Changing a minibinder against a Methylobacterium cupin domain-containing protein

Target sequence: MNVLDHARQDVEAWREGVDTRMRVSALTNAHQLCIFEQFCAPGLGAPVHIHAVEEVLEVMEGQAEITLGDESRVVTADQSVVIPAGMRHGFRNIGTGILKVRATLAAAIFEASYDGRGEVSRRYTPP

Starting binder, 69 residues: DEYLENFIKLTVIIIVYDPDPATKQRHLSTLEKIKEEQKDDKELVDRIDEFIELFKSGKTEEAEKVFNN

The site combines target loops, including Ile50 to Val53 and Ala106 to Ile109, with the strand residues Glu111, Ala112, Ser121 and Arg122. The starting binder lays its first helix across this surface, and the following loop reaches target Ala26 and His31. All structures and binding outcomes here come from calculation, not from experiment. Each variant is made from the running best, initially the starting binder, and compared with it.

Problem: What does p.Leu10Pro + p.Tyr17Thr + p.Asp18Gly do to predicted binding?

Solution: It becomes far weaker, and the variant cannot be placed reliably. Binder Leu10 normally nestles among target Ile50, His51, Glu111 to Ser113 and Val120. Proline probably distorts the first helix there, although losing the side chains of binder Tyr17 and Asp18 may also matter.

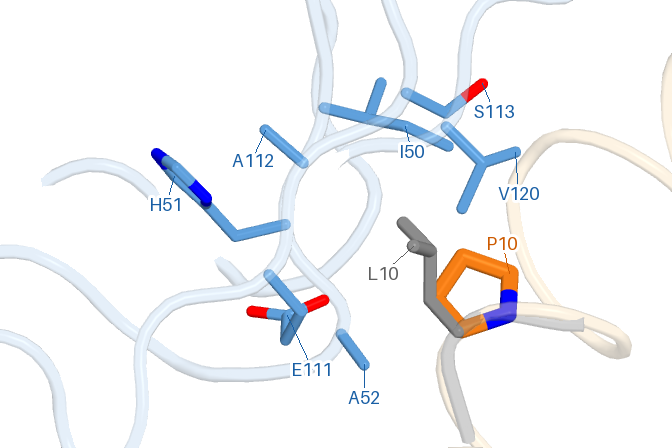
p.Leu10Pro is laid onto the earlier pose near target Ile50, Ala112 and Val120, with the old side chain gray, the new one orange and target residues blue. These views use one predicted model apiece and draw its polar contacts as dashes; the text goes by what most predictions agree on, which may be fewer bonds.

Problem: How does p.Phe7His + p.Arg26Gly rank?

Solution: It ranks far worse. In the binder's first helix, Phe7 covers target Ile50, Ala52, Ala85 and Gly86, while histidine keeps only Ala52. A smaller, more polar ring plausibly suits this nonpolar patch poorly. Glycine also removes a faint contact with target Ala106 and may loosen the second helix.

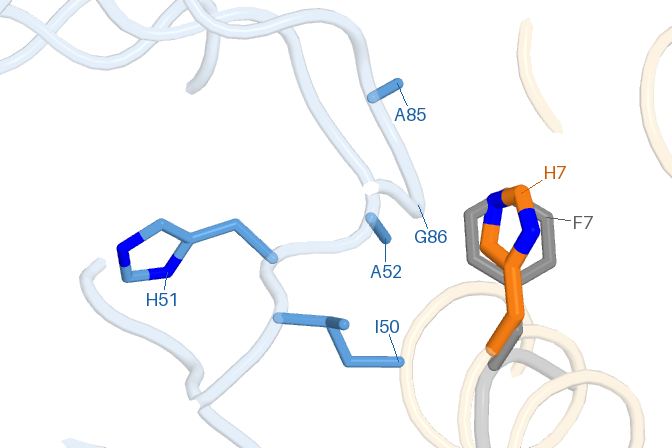
p.Phe7His is shown with target Ile50, Ala52, Ala85 and Gly86.

Problem: What follows from p.Tyr17Met + p.Asp18His + p.Asp20Gln?

Solution: The ranking hardly moves, so the starting binder stays. Binder Met17 keeps target Thr125 but loses Arg122, which gains a salt bridge to binder Glu64. In the loop, binder His18 retains the hydrogen bond to the target's Ala108 backbone, and binder Gln20 still meets target His31.

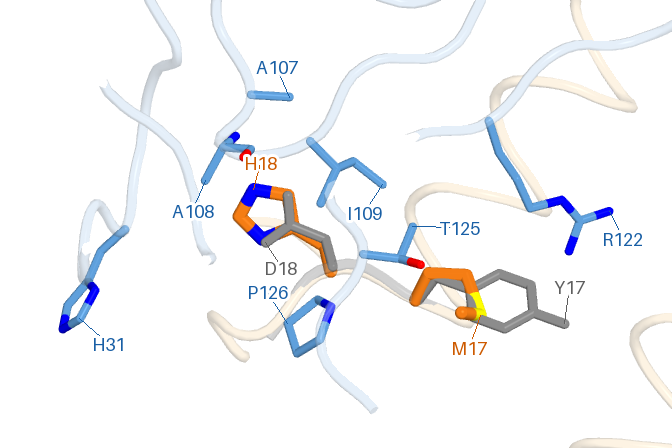
p.Asp18His + p.Tyr17Met is shown with target Ala107, Ala108, Arg122 and Thr125.

Problem: Is p.Thr11Asn + p.Asp46Ala expected to help or hurt?

Solution: It is expected to help greatly and becomes the running best. The contacts do not explain why: binder position 11 only grazes target Ala52 either way, and position 46, in the third helix, has no lasting contact. Elsewhere, binder Tyr3 trades hydrogen bonds with target Arg88 and Asp115 for one to the Gly86 backbone. Binder Asp18 gains target Ile109, and binder His27 gains target Ala52.

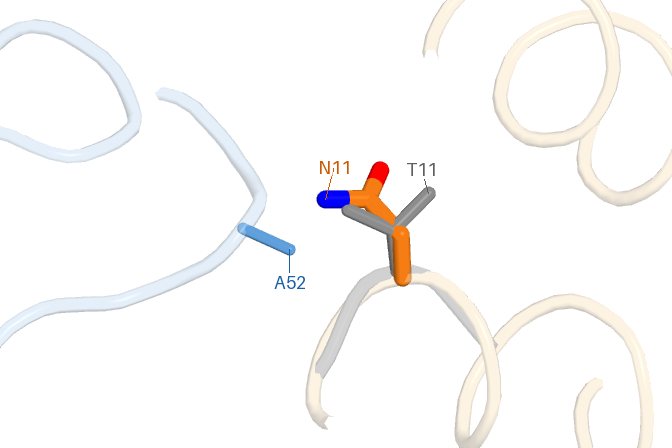
p.Thr11Asn is shown beside target Ala52.

Problem: How does p.Phe7Trp + p.Asp20Ser fare?

Solution: Predicted binding is about the same, and the variant is not kept. Binder Trp7 exchanges target Ile50 for Ala85 while holding Ala52 and Gly86, suggesting room for a larger ring. Binder Ser20 loses a hydrogen bond to target Gln32 and only brushes His31.

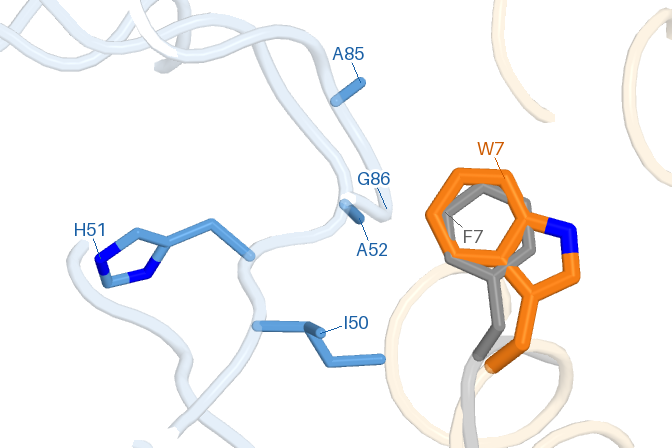
p.Phe7Trp is shown with target Ile50, Ala52, Ala85 and Gly86.

Problem: What does the calculation make of p.Glu2Tyr + p.Ile14Tyr + p.Asp18Trp?

Solution: The variant is strongly disfavored, with no dependable pose. In the running best, binder Ile14 rests on target Glu111, and binder Asp18 bonds to the target's Ala108 backbone. Two large rings so close together may crowd this region, but no single change can be blamed.

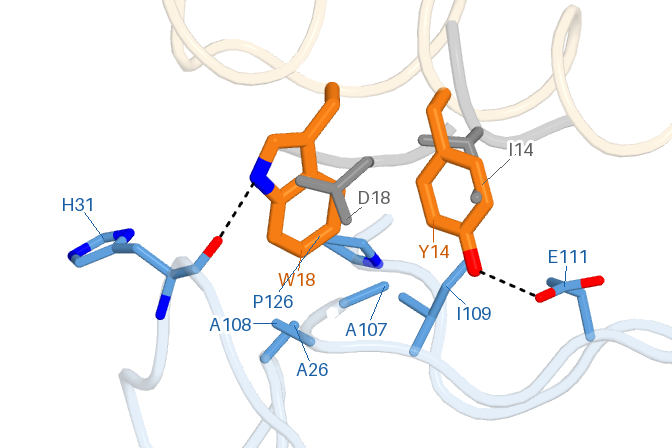
p.Ile14Tyr + p.Asp18Trp is shown with target Ala108, Ile109 and Glu111.

Problem: Where does p.Asp20Glu + p.His27Phe rank?

Solution: It ranks far worse. Binder Glu20 hydrogen-bonds to target His31 instead of Gln32, and position 27, in the second helix, moves from target Ala52 to Val53. Binder Phe7 loses target Ile50 and binder Asp18 loses target Ile109, so the larger side chains may disturb how the binder sits.

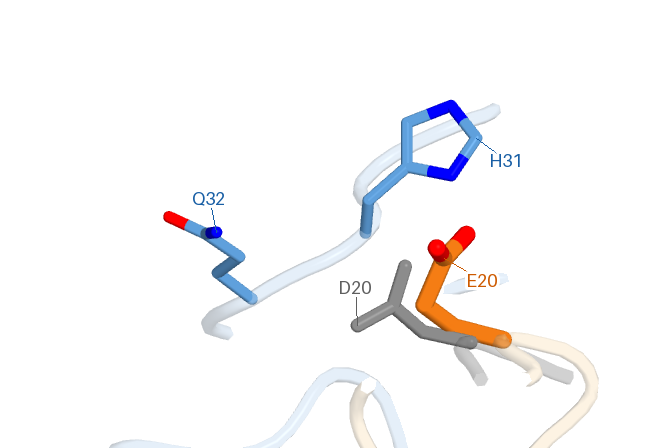
p.Asp20Glu is shown with target His31 and Gln32.

Problem: What does p.His27Gln + p.Asn68Phe do to predicted binding?

Solution: It becomes stronger, and both changes are carried forward. Binder Gln27 hydrogen-bonds to the backbone of target Ala52, where histidine only packed. Near the binder's end, Phe68 adds a nonpolar contact with target Val120. Either could account for the gain.

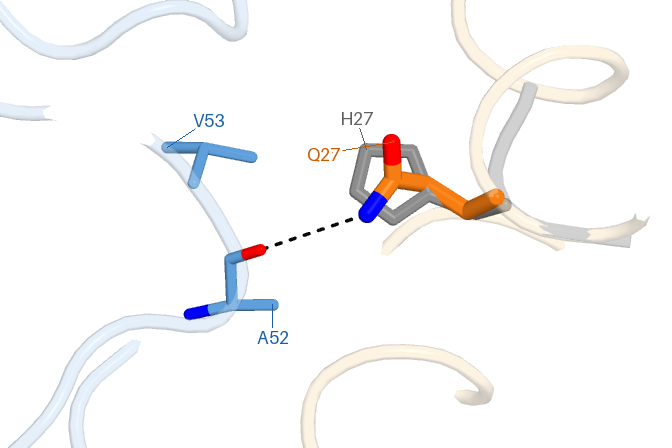
p.His27Gln is shown with target Ala52 and Val53.

Problem: Is p.Asn11Phe + p.Ile13Met expected to help or hurt?

Solution: It is expected to hurt greatly. Binder Phe11 presses on target Ala52, and binder Met13 reaches target Ser121 as well as Val120 and Arg122. However, hydrogen bonds vanish between binder Asn6 and target Ser113, and between binder Arg26 and the target's Ala106 backbone. Extra bulk on the first helix may pull these partners apart.

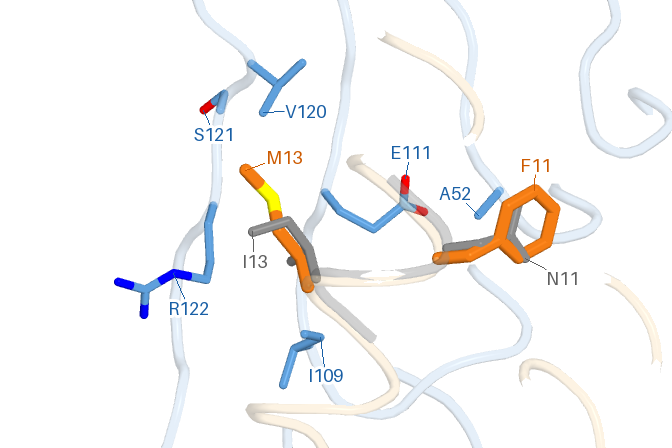
p.Ile13Met + p.Asn11Phe is shown with target Ala52, Val120, Ser121 and Arg122.

Problem: How does p.Asp18Ser + p.Asp20Ser + p.Gln38His fare?

Solution: It is favored by the calculation and becomes the running best. Binder Ser18 gives up the bond to target Ala108, Ser20 stays against target His31, and binder His38 has no lasting contact. New packing joins binder Asn6, Ile14 and Pro19 to target Val120, Ala107 and His31, respectively. Small, uncharged loop residues may let their neighbors settle closer, though no change is tested alone.

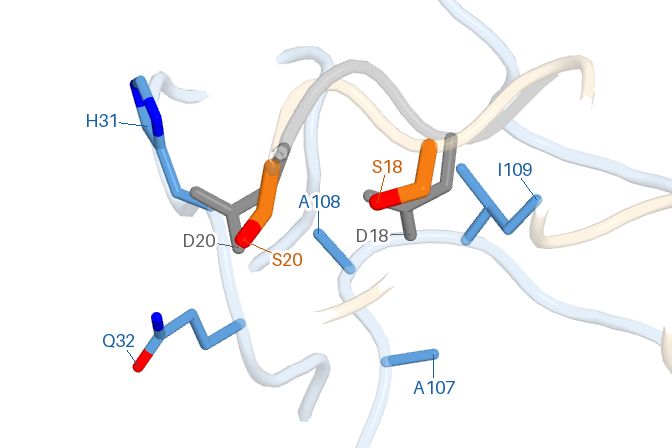
p.Asp18Ser + p.Asp20Ser is shown with target His31, Gln32, Ala108 and Ile109.

Problem: What follows from p.His38Glu + p.Glu61Lys?

Solution: The ranking is essentially level, and the running best stays. These positions, in the second and fourth helices, do not consistently touch the target before or after, which probably explains why their charges matter little.

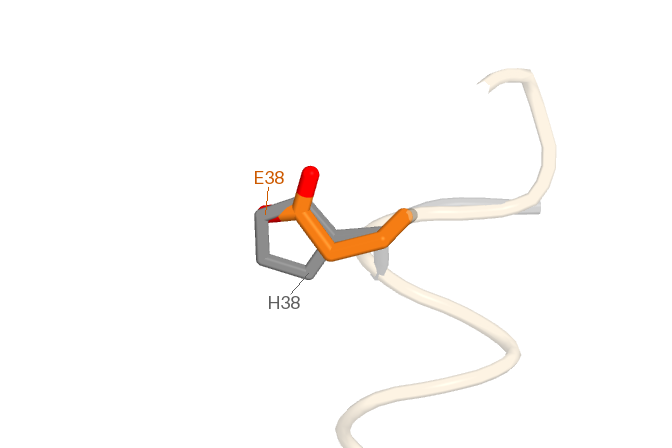
p.His38Glu is shown with no target residue near enough to draw.

Problem: What does the calculation make of p.Ile13Phe + p.Ile14Lys?

Solution: Predicted binding is far weaker, and the pose is uncertain. The binder's isoleucines lie against target Arg122 at position 13 and target Ala107 and Glu111 at position 14. Lysine might seem a natural partner for that glutamate, but partly burying a charge can be costly. The new ring may also fit badly.

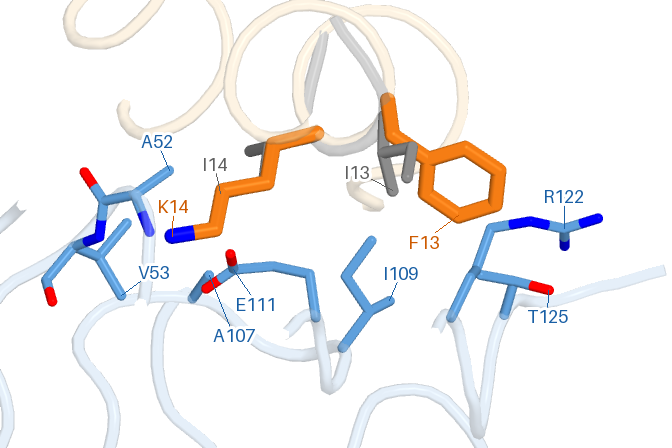
p.Ile13Phe + p.Ile14Lys is laid onto the earlier pose near target Ala107, Glu111 and Arg122.

Problem: How does p.Phe7Tyr + p.Asn11Leu rank?

Solution: It ranks worse. Binder Tyr7 keeps phenylalanine's partners, while Leu11 leans more fully on target Ala52. Binder Arg26 and Gln27 lose their hydrogen bonds to the target backbone at Ala106 and Ala52, perhaps because the added bulk displaces the second helix.

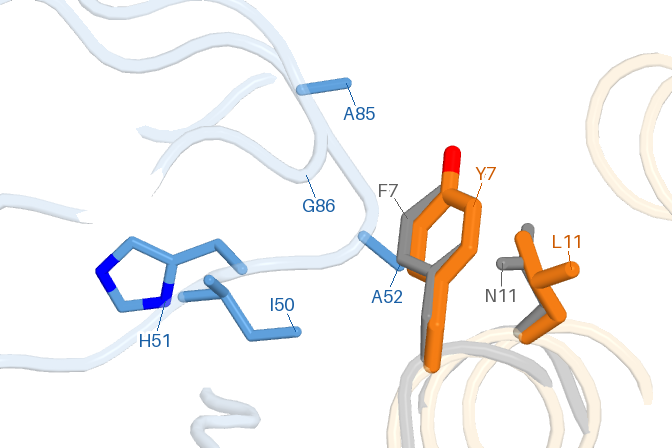
p.Phe7Tyr + p.Asn11Leu is shown with target Ile50, Ala52 and Gly86.

Problem: Is p.Ile14Tyr + p.Ser18Glu expected to help or hurt?

Solution: It is expected to hurt. Binder Tyr14 spreads onto target Ala52, Val53 and Ile109, and both new side chains hydrogen-bond to the target backbone. Meanwhile, binder Asn6 loses target Val120 and binder Leu10 loses target Ala52. The contacts do not readily explain the result, though burying polar groups may cost more than the new bonds repay.

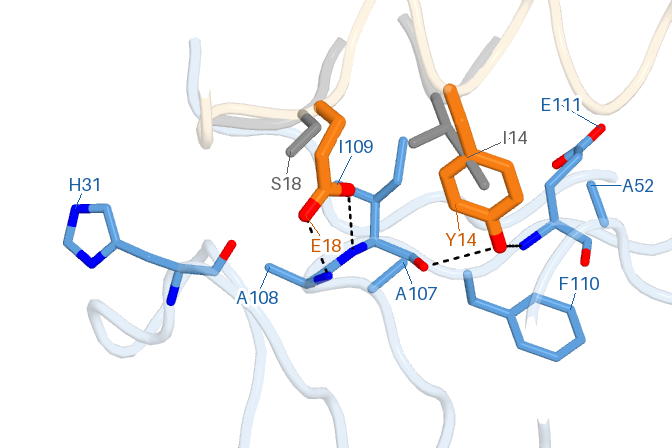
p.Ile14Tyr + p.Ser18Glu is shown with target Ala52, Ala108, Ile109 and Glu111.

Problem: How does p.Asn11Ile + p.Ile13Ser + p.Tyr17Phe fare?

Solution: It is disfavored by the calculation. Target Arg122 gains a hydrogen bond from binder Ser13 and a salt bridge from binder Glu64, and binder Phe17 keeps tyrosine's partners. Yet binder Arg26 and Gln27 again lose their bonds to the target backbone, which may outweigh those gains.

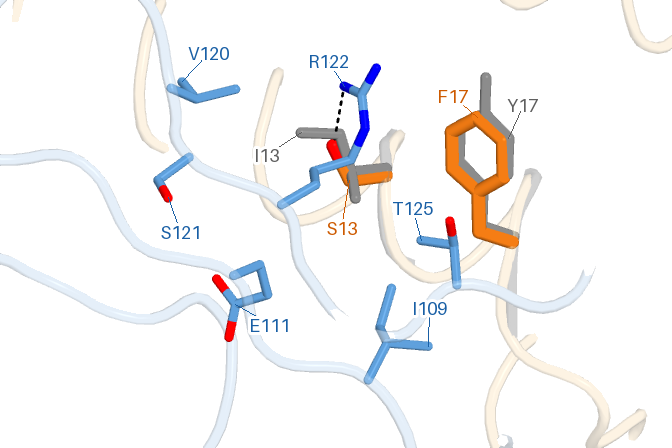
p.Tyr17Phe + p.Ile13Ser is shown with target Val120, Arg122 and Thr125.

Problem: What does p.Asn11Thr + p.Ile14Val do to predicted binding?

Solution: It stays about the same, and the variant is not kept. Binder Val14 holds target Glu111 and exchanges Ala107 for Val53. Binder Thr11 skims target Ala52 as asparagine does. Since threonine returns here without evident cost, the earlier large gain cannot safely be credited to Asn11.

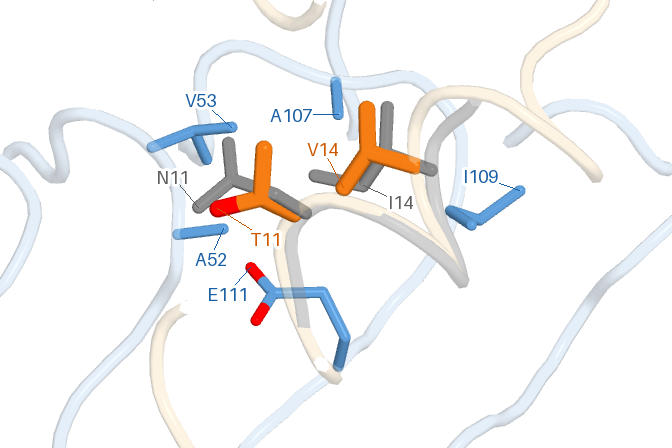
p.Ile14Val + p.Asn11Thr is shown with target Ala52, Val53, Ala107 and Glu111.

The best design overall carries p.Thr11Asn + p.Asp18Ser + p.Asp20Ser + p.His27Gln + p.Gln38His + p.Asp46Ala + p.Asn68Phe. It ranks far better than the start, and its interface is predicted with confidence.

Final sequence: DEYLENFIKLNVIIIVYSPSPATKQRQLSTLEKIKEEHKDDKELVARIDEFIELFKSGKTEEAEKVFFN

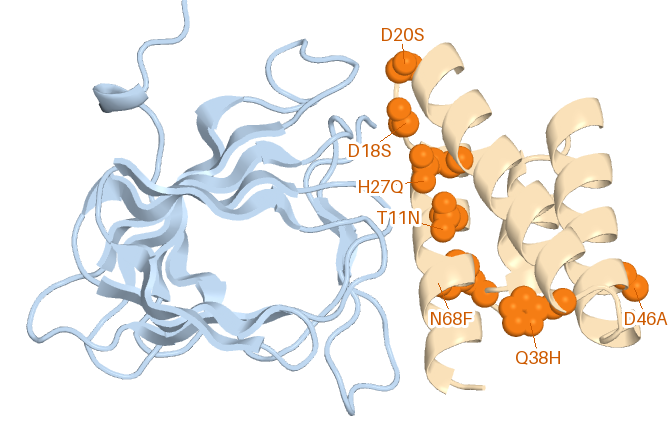
The whole final complex has the target in pale blue and the binder in pale orange, with side chains that differ from the start as orange spheres.

The predictions favor a binder whose first helix presents a largely nonpolar face. Binder Leu10 sits at the center, with phenylalanine or perhaps tryptophan at position 7 over target Ala52 and Gly86. Branched aliphatic residues suit positions 13 and 14, against target Arg122 and Glu111, while binder Tyr17 reaches target Thr125.

Around this core, the favored design makes hydrogen bonds from binder Asn6 to target Ser113, and from binder Tyr3, Arg26 and Gln27 to the target backbone. It has a small polar residue at position 11, serines flanking binder Pro19, and binder Phe68 on target Val120.

With the caution that every change is tested alongside others, the predictions argue against proline at binder position 10, histidine at 7, large nonpolar residues at 11, and tyrosine or lysine at 14. They also disfavor added contacts that come at the expense of the second helix's hydrogen bonds to the target backbone.